# Reading a nanobody interface on a bacterial HIT domain protein

The target was a bacterial HIT domain-containing protein: MKTEDFYCEEVLSGKTAVKKVMETENVLAYHHTNPYYPVHIVAIPKKHIPSLLSLEEEDDALLLELFSVIKTVAAQVKAEHGACRVLTNLGTYQDSKHLHWHIAFGKPLK

The starting binder was a nanobody of 118 residues: QWQLVESGGGLVQAGGSLRLSCTASGFTFSEYAMGWYRQTAGNEREWVAMIANFGFTSYADSVKGRFTISRDNAKNTVYLQMNSLKPEDTAVYYCATLRLVSPNSDSWGQGTPVTVSS

Here is the predicted structure of the unmutated complex.
Amino acid sequence: MKTEDFYCEEVLSGKTAVKKVMETENVLAYHHTNPYYPVHIVAIPKKHIPSLLSLEEEDDALLLELFSVIKTVAAQVKAEHGACRVLTNLGTYQDSKHLHWHIAFGKPLK
Amino acid sequence: QWQLVESGGGLVQAGGSLRLSCTASGFTFSEYAMGWYRQTAGNEREWVAMIANFGFTSYADSVKGRFTISRDNAKNTVYLQMNSLKPEDTAVYYCATLRLVSPNSDSWGQGTPVTVSS
Repeated sequence: MKTEDFYCEEVLSGKTAVKKVMETENVLAYHHTNPYYPVHIVAIPKKHIPSLLSLEEEDDALLLELFSVIKTVAAQVKAEHGACRVLTNLGTYQDSKHLHWHIAFGKPLK
Repeated sequence: QWQLVESGGGLVQAGGSLRLSCTASGFTFSEYAMGWYRQTAGNEREWVAMIANFGFTSYADSVKGRFTISRDNAKNTVYLQMNSLKPEDTAVYYCATLRLVSPNSDSWGQGTPVTVSS
């Protein structure tokens, strides 16, 4: 099939229906399509950015928008469950070459 | 328990304005982001606008500059001020809270119908 970013491109293209949590002009947050936490939400920029380390100064406004979405979602996870983890993976921990943030609660399912 | 009740829809001529309201109960409204969505017959609901609990707002491209979302936490109410209405804005409008951790966060009220005539 395609590159590691195929999954995120399928979501942003609309080919894969996802259960949206929050959407802004440049950011989408949705329930992970193959979750490994009981509560597992993914936040992604709509622009293709390979990873956290690929952010440039021209992305500063997008980064602020992305963190506004992450903050909103994380606050609600914490309010409902008492805790929330927020993370993004790099290198061999990264399973998609599109910057994505996991916003999650609970014991890993696998 | 959790209830969201939309109101303020109606029939309006193109170029006109409407203000929709959504009153919430059964949860701590001030802690939750709120959104407006709309749906035409035979189509999926589309996102229109959102407002975070801390005031951040965002709009779909199709309504930017014409619609304004706001909230009144003392009244547990979110508003959608809809100006310069077009026939393509005709839809049933729904509000929603982001109940992020449950598949049941898709619970929708009856909505409030808006018809924009030319």

The site combined a target helix, including Ser68, Lys71, Thr72, Gln76, Val77 and Glu80, with strand residues Val21 to Thr24, His31 and Ile41. The nanobody reached it through its three binding loops, CDR1, CDR2 and CDR3, and part of its framework. Numbering is sequential along each chain and follows no antibody scheme.

All structures and binding effects described here were computed, and only experiments could confirm them. Each candidate was made from and compared with the parent, meaning the best design up to that point.

## Candidate 1: Tyr32→Asn

Tyr32→Asn was expected to hurt binding. In the parent, this CDR1 tyrosine rested against Gln76 and Glu80 of the target helix. The candidate could not be placed reliably, so its contacts were unknown, but a short amide probably could not cover the helix as a broad ring did. The parent was kept.

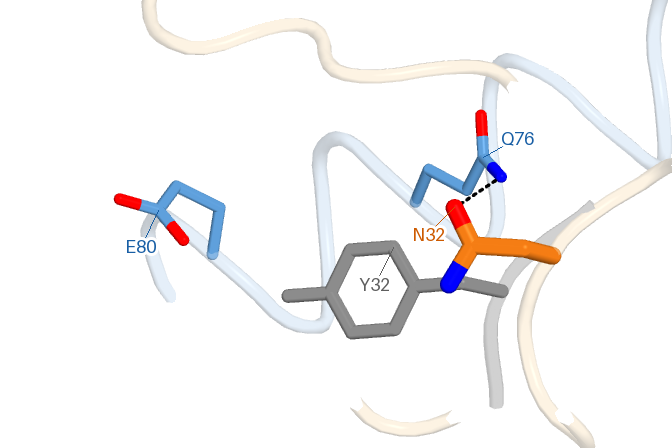
Tyr32→Asn beside target Gln76 and Glu80, with the old side chain in gray, the new one in orange and target residues in blue. Dashes in these pictures mark polar contacts in a single prediction; only those that persist from model to model count as bonds in the text.

## Candidate 2: Leu98→Gln

The CDR3 edit Leu98→Gln was predicted to hurt and was dropped. The leucine had bridged strand and helix, touching target Val21, Met22, Thr72 and Gln76, while its backbone hydrogen-bonded to Gln76. No dependable arrangement emerged with glutamine, whose polar amide may have been costly to bury beside valine and methionine.

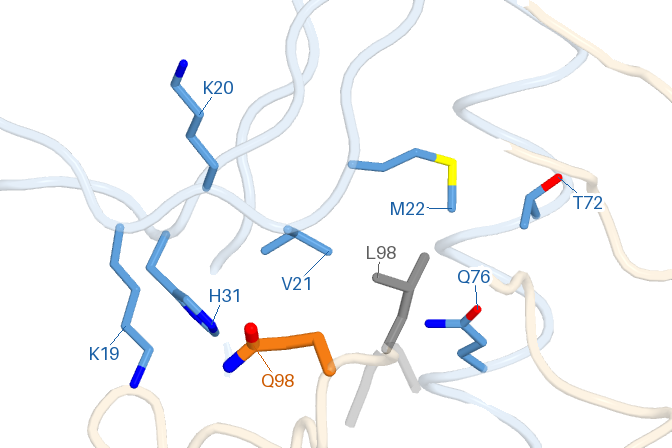
Leu98→Gln among target residues including Val21, Met22, Thr72 and Gln76.

## Candidate 3: Ala33→Ser/Ser105→Asp

Together, Ala33→Ser/Ser105→Asp were expected to hurt, leaving the parent in place. Ala33 in CDR1 had hydrogen-bonded through its backbone to target Gln76, and Ser105 in CDR3 had only grazed target His31. The edits added a hydroxyl near the helix and a negative charge at the rim. With the new binding geometry uncertain, neither could be singled out.

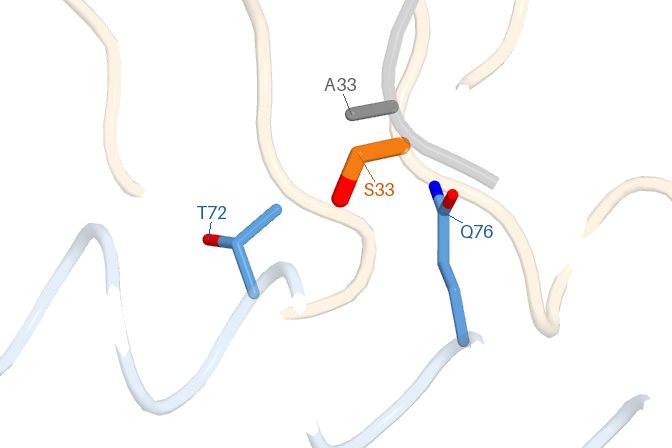
Ala33→Ser next to target Thr72 and Gln76.

## Candidate 4: Met50→Val/Pro103→His

Met50→Val/Pro103→His was expected to help, and this candidate became the parent. In CDR2, the shorter valine preserved methionine's nonpolar contact with target Met22. In CDR3, Pro103 had made a backbone hydrogen bond to target Lys19, whereas histidine found no lasting partner. These contacts did not explain the gain. Removing proline may have let the loop settle differently, but neither edit was tested alone.

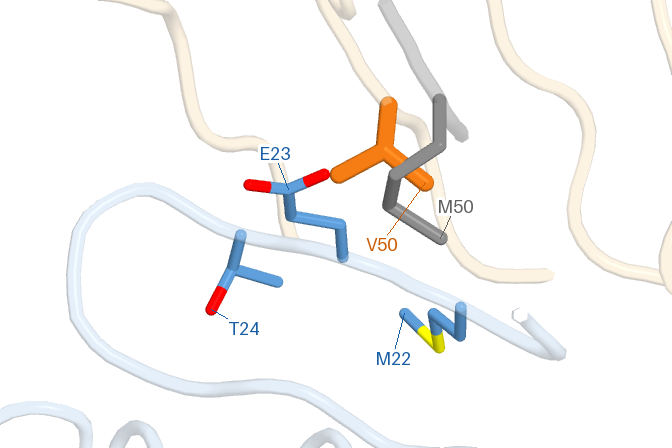
Met50→Val facing target Met22, Glu23 and Thr24.

## Candidate 5: Val101→Gly

Removing a CDR3 side chain with Val101→Gly was predicted to help, and the edit was carried forward. Valine had leaned on target Val39, while glycine merely brushed target His31.

Contacts shifted elsewhere too. Binder Tyr32 gained packing against target Ala79, and binder Leu98 against target Thr72. Hydrogen bonds were lost from binder Tyr32 to target Glu80 and from framework Trp47 to the backbone of target Glu23, and binder Phe56 left target Glu65. Glycine allows backbone shapes that valine resists, so the benefit may have come from a reseating of the wider interface.

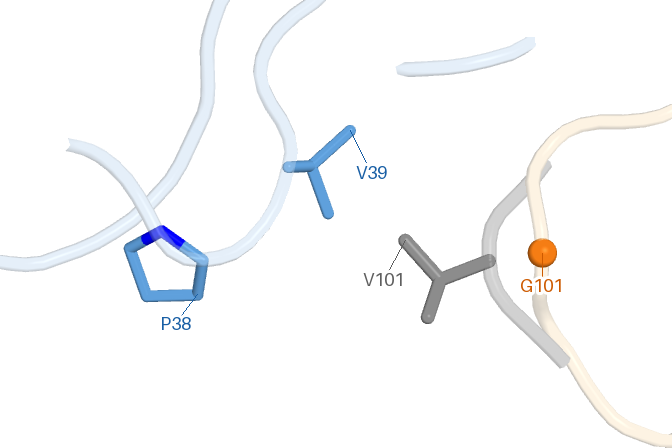
Val101→Gly near target Pro38 and Val39.

## Candidate 6: Phe56→Ile/Ser58→Thr

The CDR2 pair Phe56→Ile/Ser58→Thr was expected to make little difference and was not adopted. Phe56 had lain against target Met22, Thr24 and Ser68, but isoleucine only skimmed Met22, Ser68 and Thr72. Threonine kept serine's contact with target Thr24, and also packed against target Glu23 and hydrogen-bonded to its backbone. A gain along the strand plausibly offset the loss of the ring.

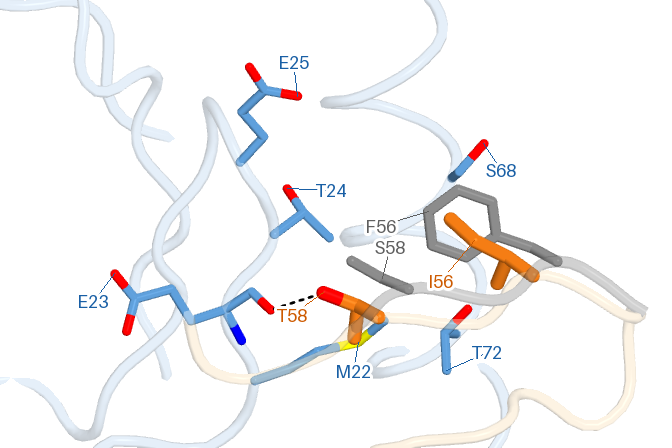
Phe56→Ile/Ser58→Thr with target Met22 to Glu25, Ser68 and Thr72.

## Candidate 7: Val50→Met/Asn53→His

Val50→Met/Asn53→His, both in CDR2, was expected to help, and the pair passed into a new parent. The restored methionine met target Met22, as valine had. Asn53 had lightly touched target Ala75, and the larger histidine extended that faint contact to Lys71 and Thr72.

Nearby, binder Ser58 gained a hydrogen bond to the backbone of target Glu23, while binder Trp47 lost its packing on that residue. The larger side chains may have fitted CDR2 more closely to the site, though their separate contributions were unresolved.

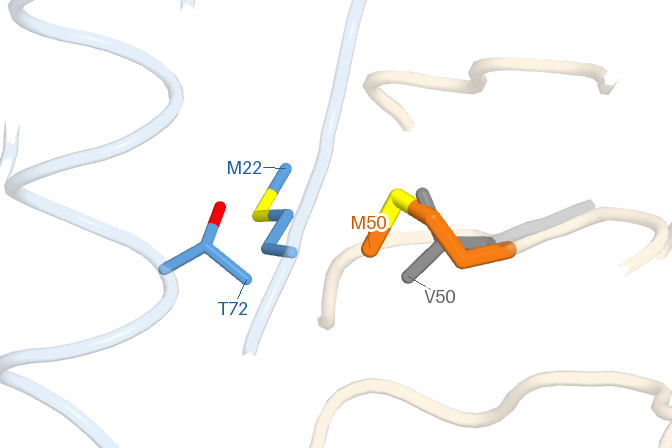
Val50→Met beside target Met22 and Thr72.

## Candidate 8: Ser58→Asp/Arg99→His

The prediction for Ser58→Asp/Arg99→His was that it would hurt, so the parent stayed. Aspartate still touched target Thr24 but lost serine's hydrogen bond to the backbone of target Glu23, perhaps because a carboxylate cannot donate one. Histidine in CDR3 retained arginine's backbone hydrogen bond to target His31. Elsewhere, binder Thr97 lost its hydrogen bond to target Gln76, and a salt bridge gained between binder Asp106 and target Lys19 apparently did not compensate.

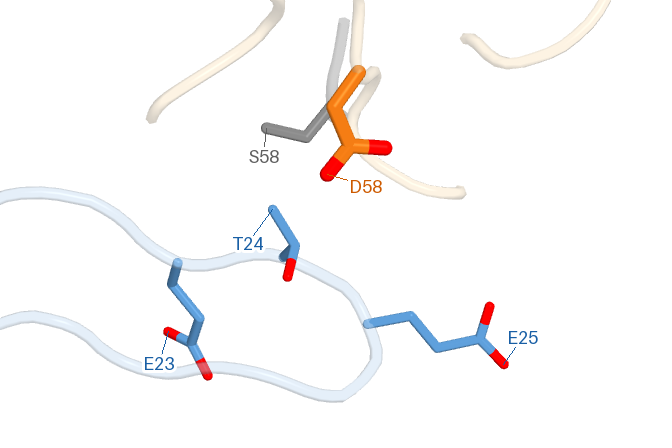
Ser58→Asp alongside target Glu23, Thr24 and Glu25.

## Candidate 9: Leu100→Gln/Ser102→Thr

Leu100→Gln/Ser102→Thr was expected to hurt badly and was set aside. In the parent's CDR3, Leu100 sat against target Gln76 and Val77, and Ser102 hydrogen-bonded to target Glu80. The candidate's position on the target was unclear. Since threonine retains a hydroxyl, making the leucine polar seemed the likelier cause, although this pair alone could not establish that.

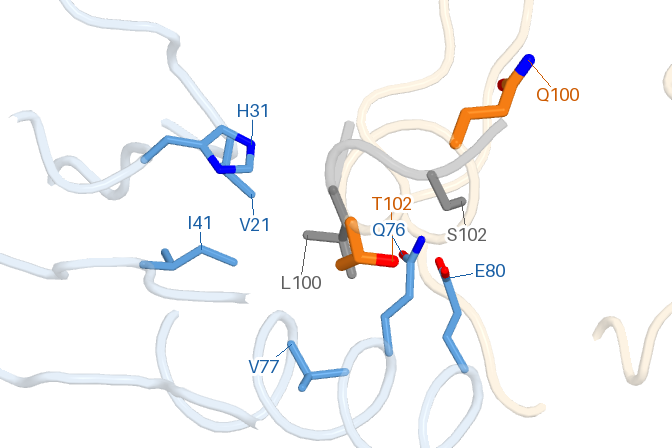
Leu100→Gln/Ser102→Thr overlaid on the parent's pose, near target Gln76, Val77 and Glu80.

## Candidate 10: Leu100→Asp/Ser105→Asn

Combining Leu100→Asp/Ser105→Asn was predicted to hurt severely, and neither edit was kept. Binder Ser105 had made only glancing contact with target Gln76 and Glu80, whereas Leu100 had nestled against target Gln76 and Val77. No trustworthy complex resulted. Aspartate is charged and strongly hydrated, so it probably suited the space beside that valine poorly.

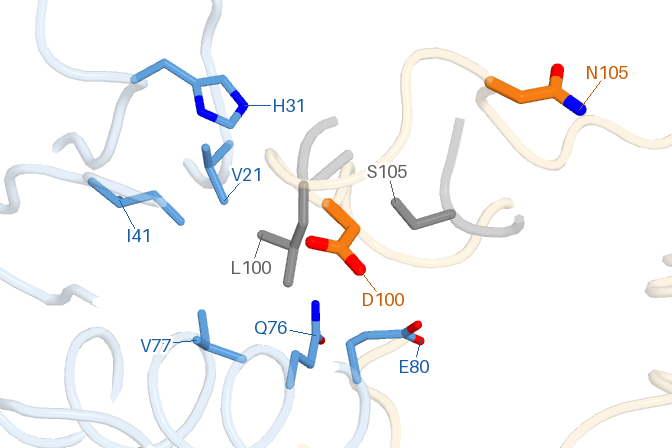
Leu100→Asp/Ser105→Asn with target residues including Ile41, Gln76, Val77 and Glu80.

## Candidate 11: Phe54→Leu/Ser58→Asn

In CDR2, Phe54→Leu/Ser58→Asn was expected to hurt greatly and was rejected. Phe54 had spread across target Ser68, Lys71 and Thr72, while Ser58 had bonded to the backbone of target Glu23 and touched Thr24. The new contacts could not be assigned. Leucine lacks the ring's flat face and asparagine reaches farther than serine, so the fit to helix, strand or both may have suffered.

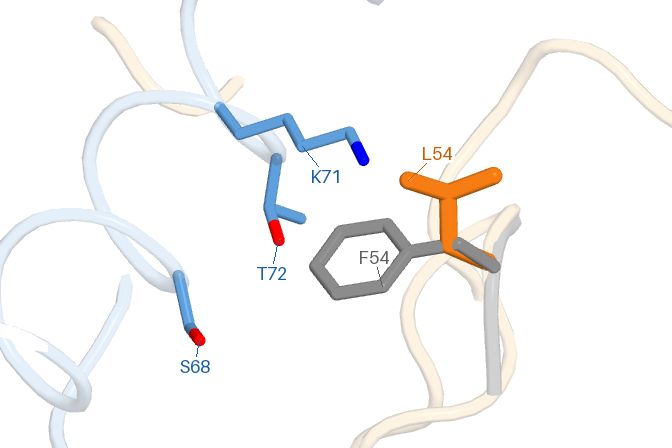
Phe54→Leu superimposed on the parent's pose, beside target Ser68, Lys71 and Thr72.

## Candidate 12: Tyr32→Met/Phe56→His

Tyr32→Met/Phe56→His was predicted to hurt by a wide margin, and the parent was retained. Methionine kept tyrosine's contact with target Gln76 but gave up Ala79 and Glu80. Where Phe56 had covered target Met22, Thr24 and Ser68, the smaller, more polar histidine scarcely reached Ser68. Binder Ser58 also lost its bond to the backbone of target Glu23. Thinner packing in both CDR1 and CDR2 offered a likely explanation.

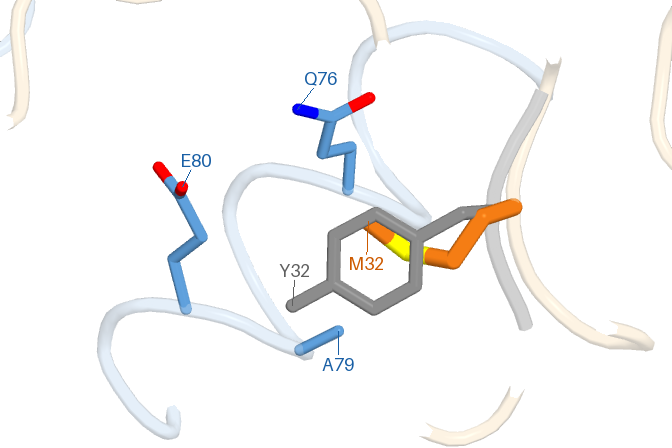
Tyr32→Met beside target Gln76, Ala79 and Glu80.

## Candidate 13: Ala52→His/Ser58→Arg

Enlarging two CDR2 residues with Ala52→His/Ser58→Arg was expected to hurt sharply, and the candidate went no further. Alanine's methyl group had sat against target Thr72, and serine had engaged target Thr24 and the Glu23 backbone. Modelling gave no clear placement. Because the small residues already reached the target, either replacement may have crowded the interface.

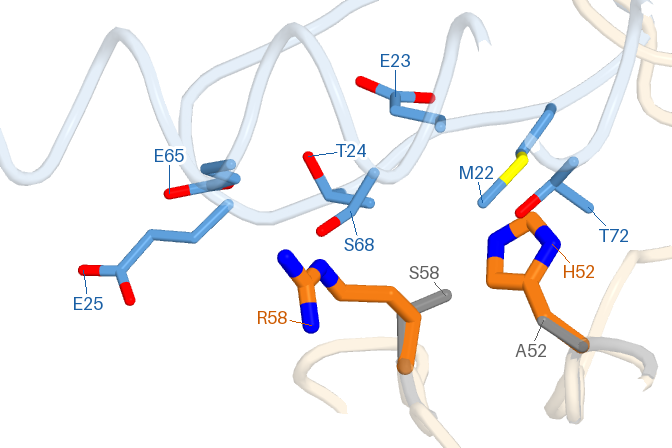
Ala52→His/Ser58→Arg laid over the parent's pose, with target Met22 to Glu25, Glu65, Ser68 and Thr72.

## Candidate 14: Phe56→Tyr/Leu98→Ser

Phe56→Tyr/Leu98→Ser was predicted to hurt heavily and was discarded. Leu98 had contacted target Val21, Thr72, Val73 and Gln76, with a backbone hydrogen bond to Gln76, and Phe56 had rested on target Met22, Thr24 and Ser68. The candidate's orientation remained uncertain. Serine probably left nonpolar surface uncovered, consistent with the poor showing of glutamine at the same position, but tyrosine's added hydroxyl could also have contributed.

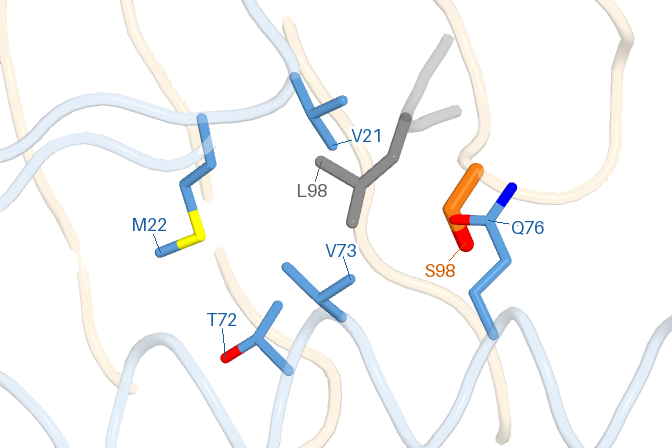
Leu98→Ser mapped onto the parent's pose, among target Val21, Met22, Thr72, Val73 and Gln76.

## Candidate 15: Phe54→Tyr/Thr97→Tyr

Introducing two tyrosines, Phe54→Tyr/Thr97→Tyr, was expected to hurt a great deal, so the parent stood. Phe54 had covered target Ser68, Lys71 and Thr72, and Thr97 in CDR3 had hydrogen-bonded to target Gln76. No convincing binding mode was found. The first edit added just a hydroxyl and the second a whole ring, which made the second more suspect without clearing the first.

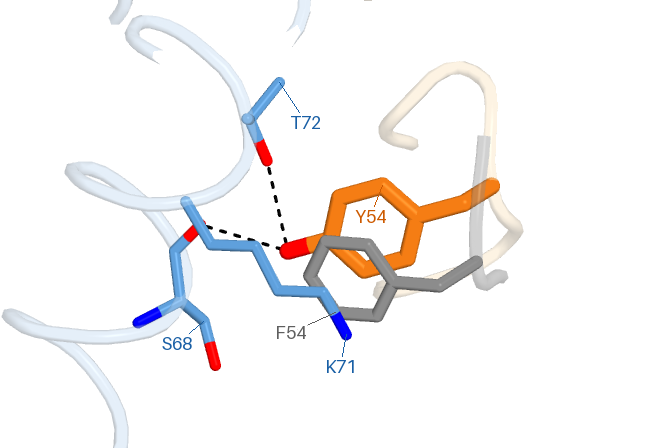
Phe54→Tyr facing target Ser68, Lys71 and Thr72.

## Candidate 16: Leu100→Gln

On its own, Leu100→Gln was expected to hurt badly and was not retained. Leucine's packing against target Gln76 and Val77 gave way to a complex too uncertain to interpret. This edit was thus sufficient for a large predicted loss without the Ser102→Thr of candidate 9. Along with the aspartate variant, it suggested that binder position 100 needed a nonpolar side chain.

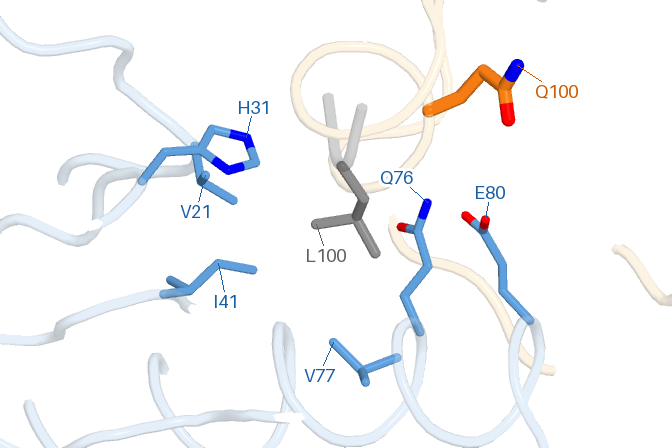
Leu100→Gln overlaid on the parent's pose, near target Val21, His31, Ile41, Gln76, Val77 and Glu80.

## Candidate 17: Thr97→Tyr

The single edit Thr97→Tyr was predicted to hurt severely and was dropped. Threonine had offered target Gln76 a hydroxyl close to the binder's backbone. Tyrosine holds its hydroxyl beyond a bulky ring and probably could not fit there, though no reliable structure was available to check. This edit alone could account for a large loss in candidate 15, leaving the effect of Phe54→Tyr unknown.

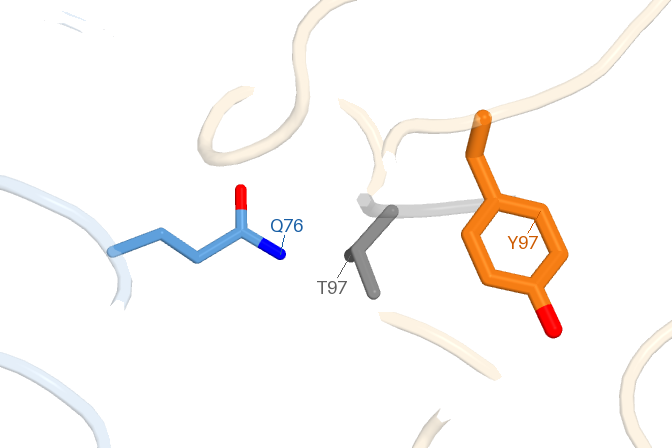
Thr97→Tyr next to target Gln76.

## Candidate 18: Phe54→Glu/Leu100→Gln

Phe54→Glu/Leu100→Gln was expected to hurt greatly, and the parent was unchanged. The edits replaced the ring lying on target Ser68, Lys71 and Thr72 and the leucine against target Gln76 and Val77. The binder could not be positioned with any certainty. Glutamate might in principle pair with the target lysine, but no rescue appeared. Since Leu100→Gln was already so damaging, little could be inferred about binder position 54.

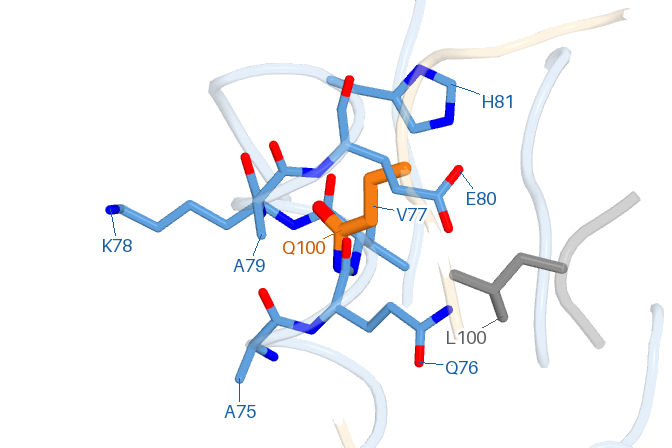
Leu100→Gln superimposed on the parent's pose, with target Ala75 to His81.

## The final design

The best design overall was candidate 7: QWQLVESGGGLVQAGGSLRLSCTASGFTFSEYAMGWYRQTAGNEREWVAMIAHFGFTSYADSVKGRFTISRDNAKNTVYLQMNSLKPEDTAVYYCATLRLGSHNSDSWGQGTPVTVSS

It differed from the start by Asn53→His/Val101→Gly/Pro103→His, with Met50 changed and then restored. Together these edits were expected to help binding greatly, although the modelled interface carried only moderate confidence. None of the new residues made a firm target contact, which suggested that they acted through loop shape or positioning.

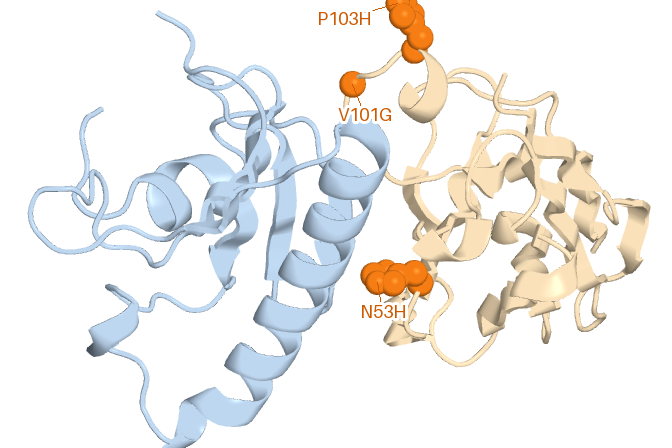
The whole final complex, with the target in pale blue, the binder in pale orange and side chains that differ from the start as orange spheres.

## What this target wants from a binder

The predictions favored nonpolar packing across the target's helix and neighboring strand. In CDR3, that meant Leu98 against target Val21, Thr72, Val73 and Gln76, and Leu100 against target Gln76 and Val77. Aromatic rings supplied broad coverage: binder Tyr32 on target Gln76, Ala79 and Glu80, binder Phe54 on target Ser68, Lys71 and Thr72, and binder Phe56 on target Met22, Thr24 and Ser68. Evidence for the phenylalanines came only from paired edits, and isoleucine at 56 was tolerated alongside Thr58. Either methionine or valine at binder position 50 reached target Met22.

Small residues were favored at close approaches, with binder Ala52 against target Thr72, and binder Ser58, Thr97 and Ser102 hydrogen-bonding to the target's Glu23 backbone, Gln76 and Glu80, respectively. Binder Arg99 held target His31 through its backbone, and glycine was preferred to valine at binder position 101.

The predictions argued against polar replacements for either leucine, loss of the ring at binder position 32 and a bulky ring at 97. Less directly, through paired edits, they also discouraged histidine at 52 or 56 and charged or longer side chains at 58.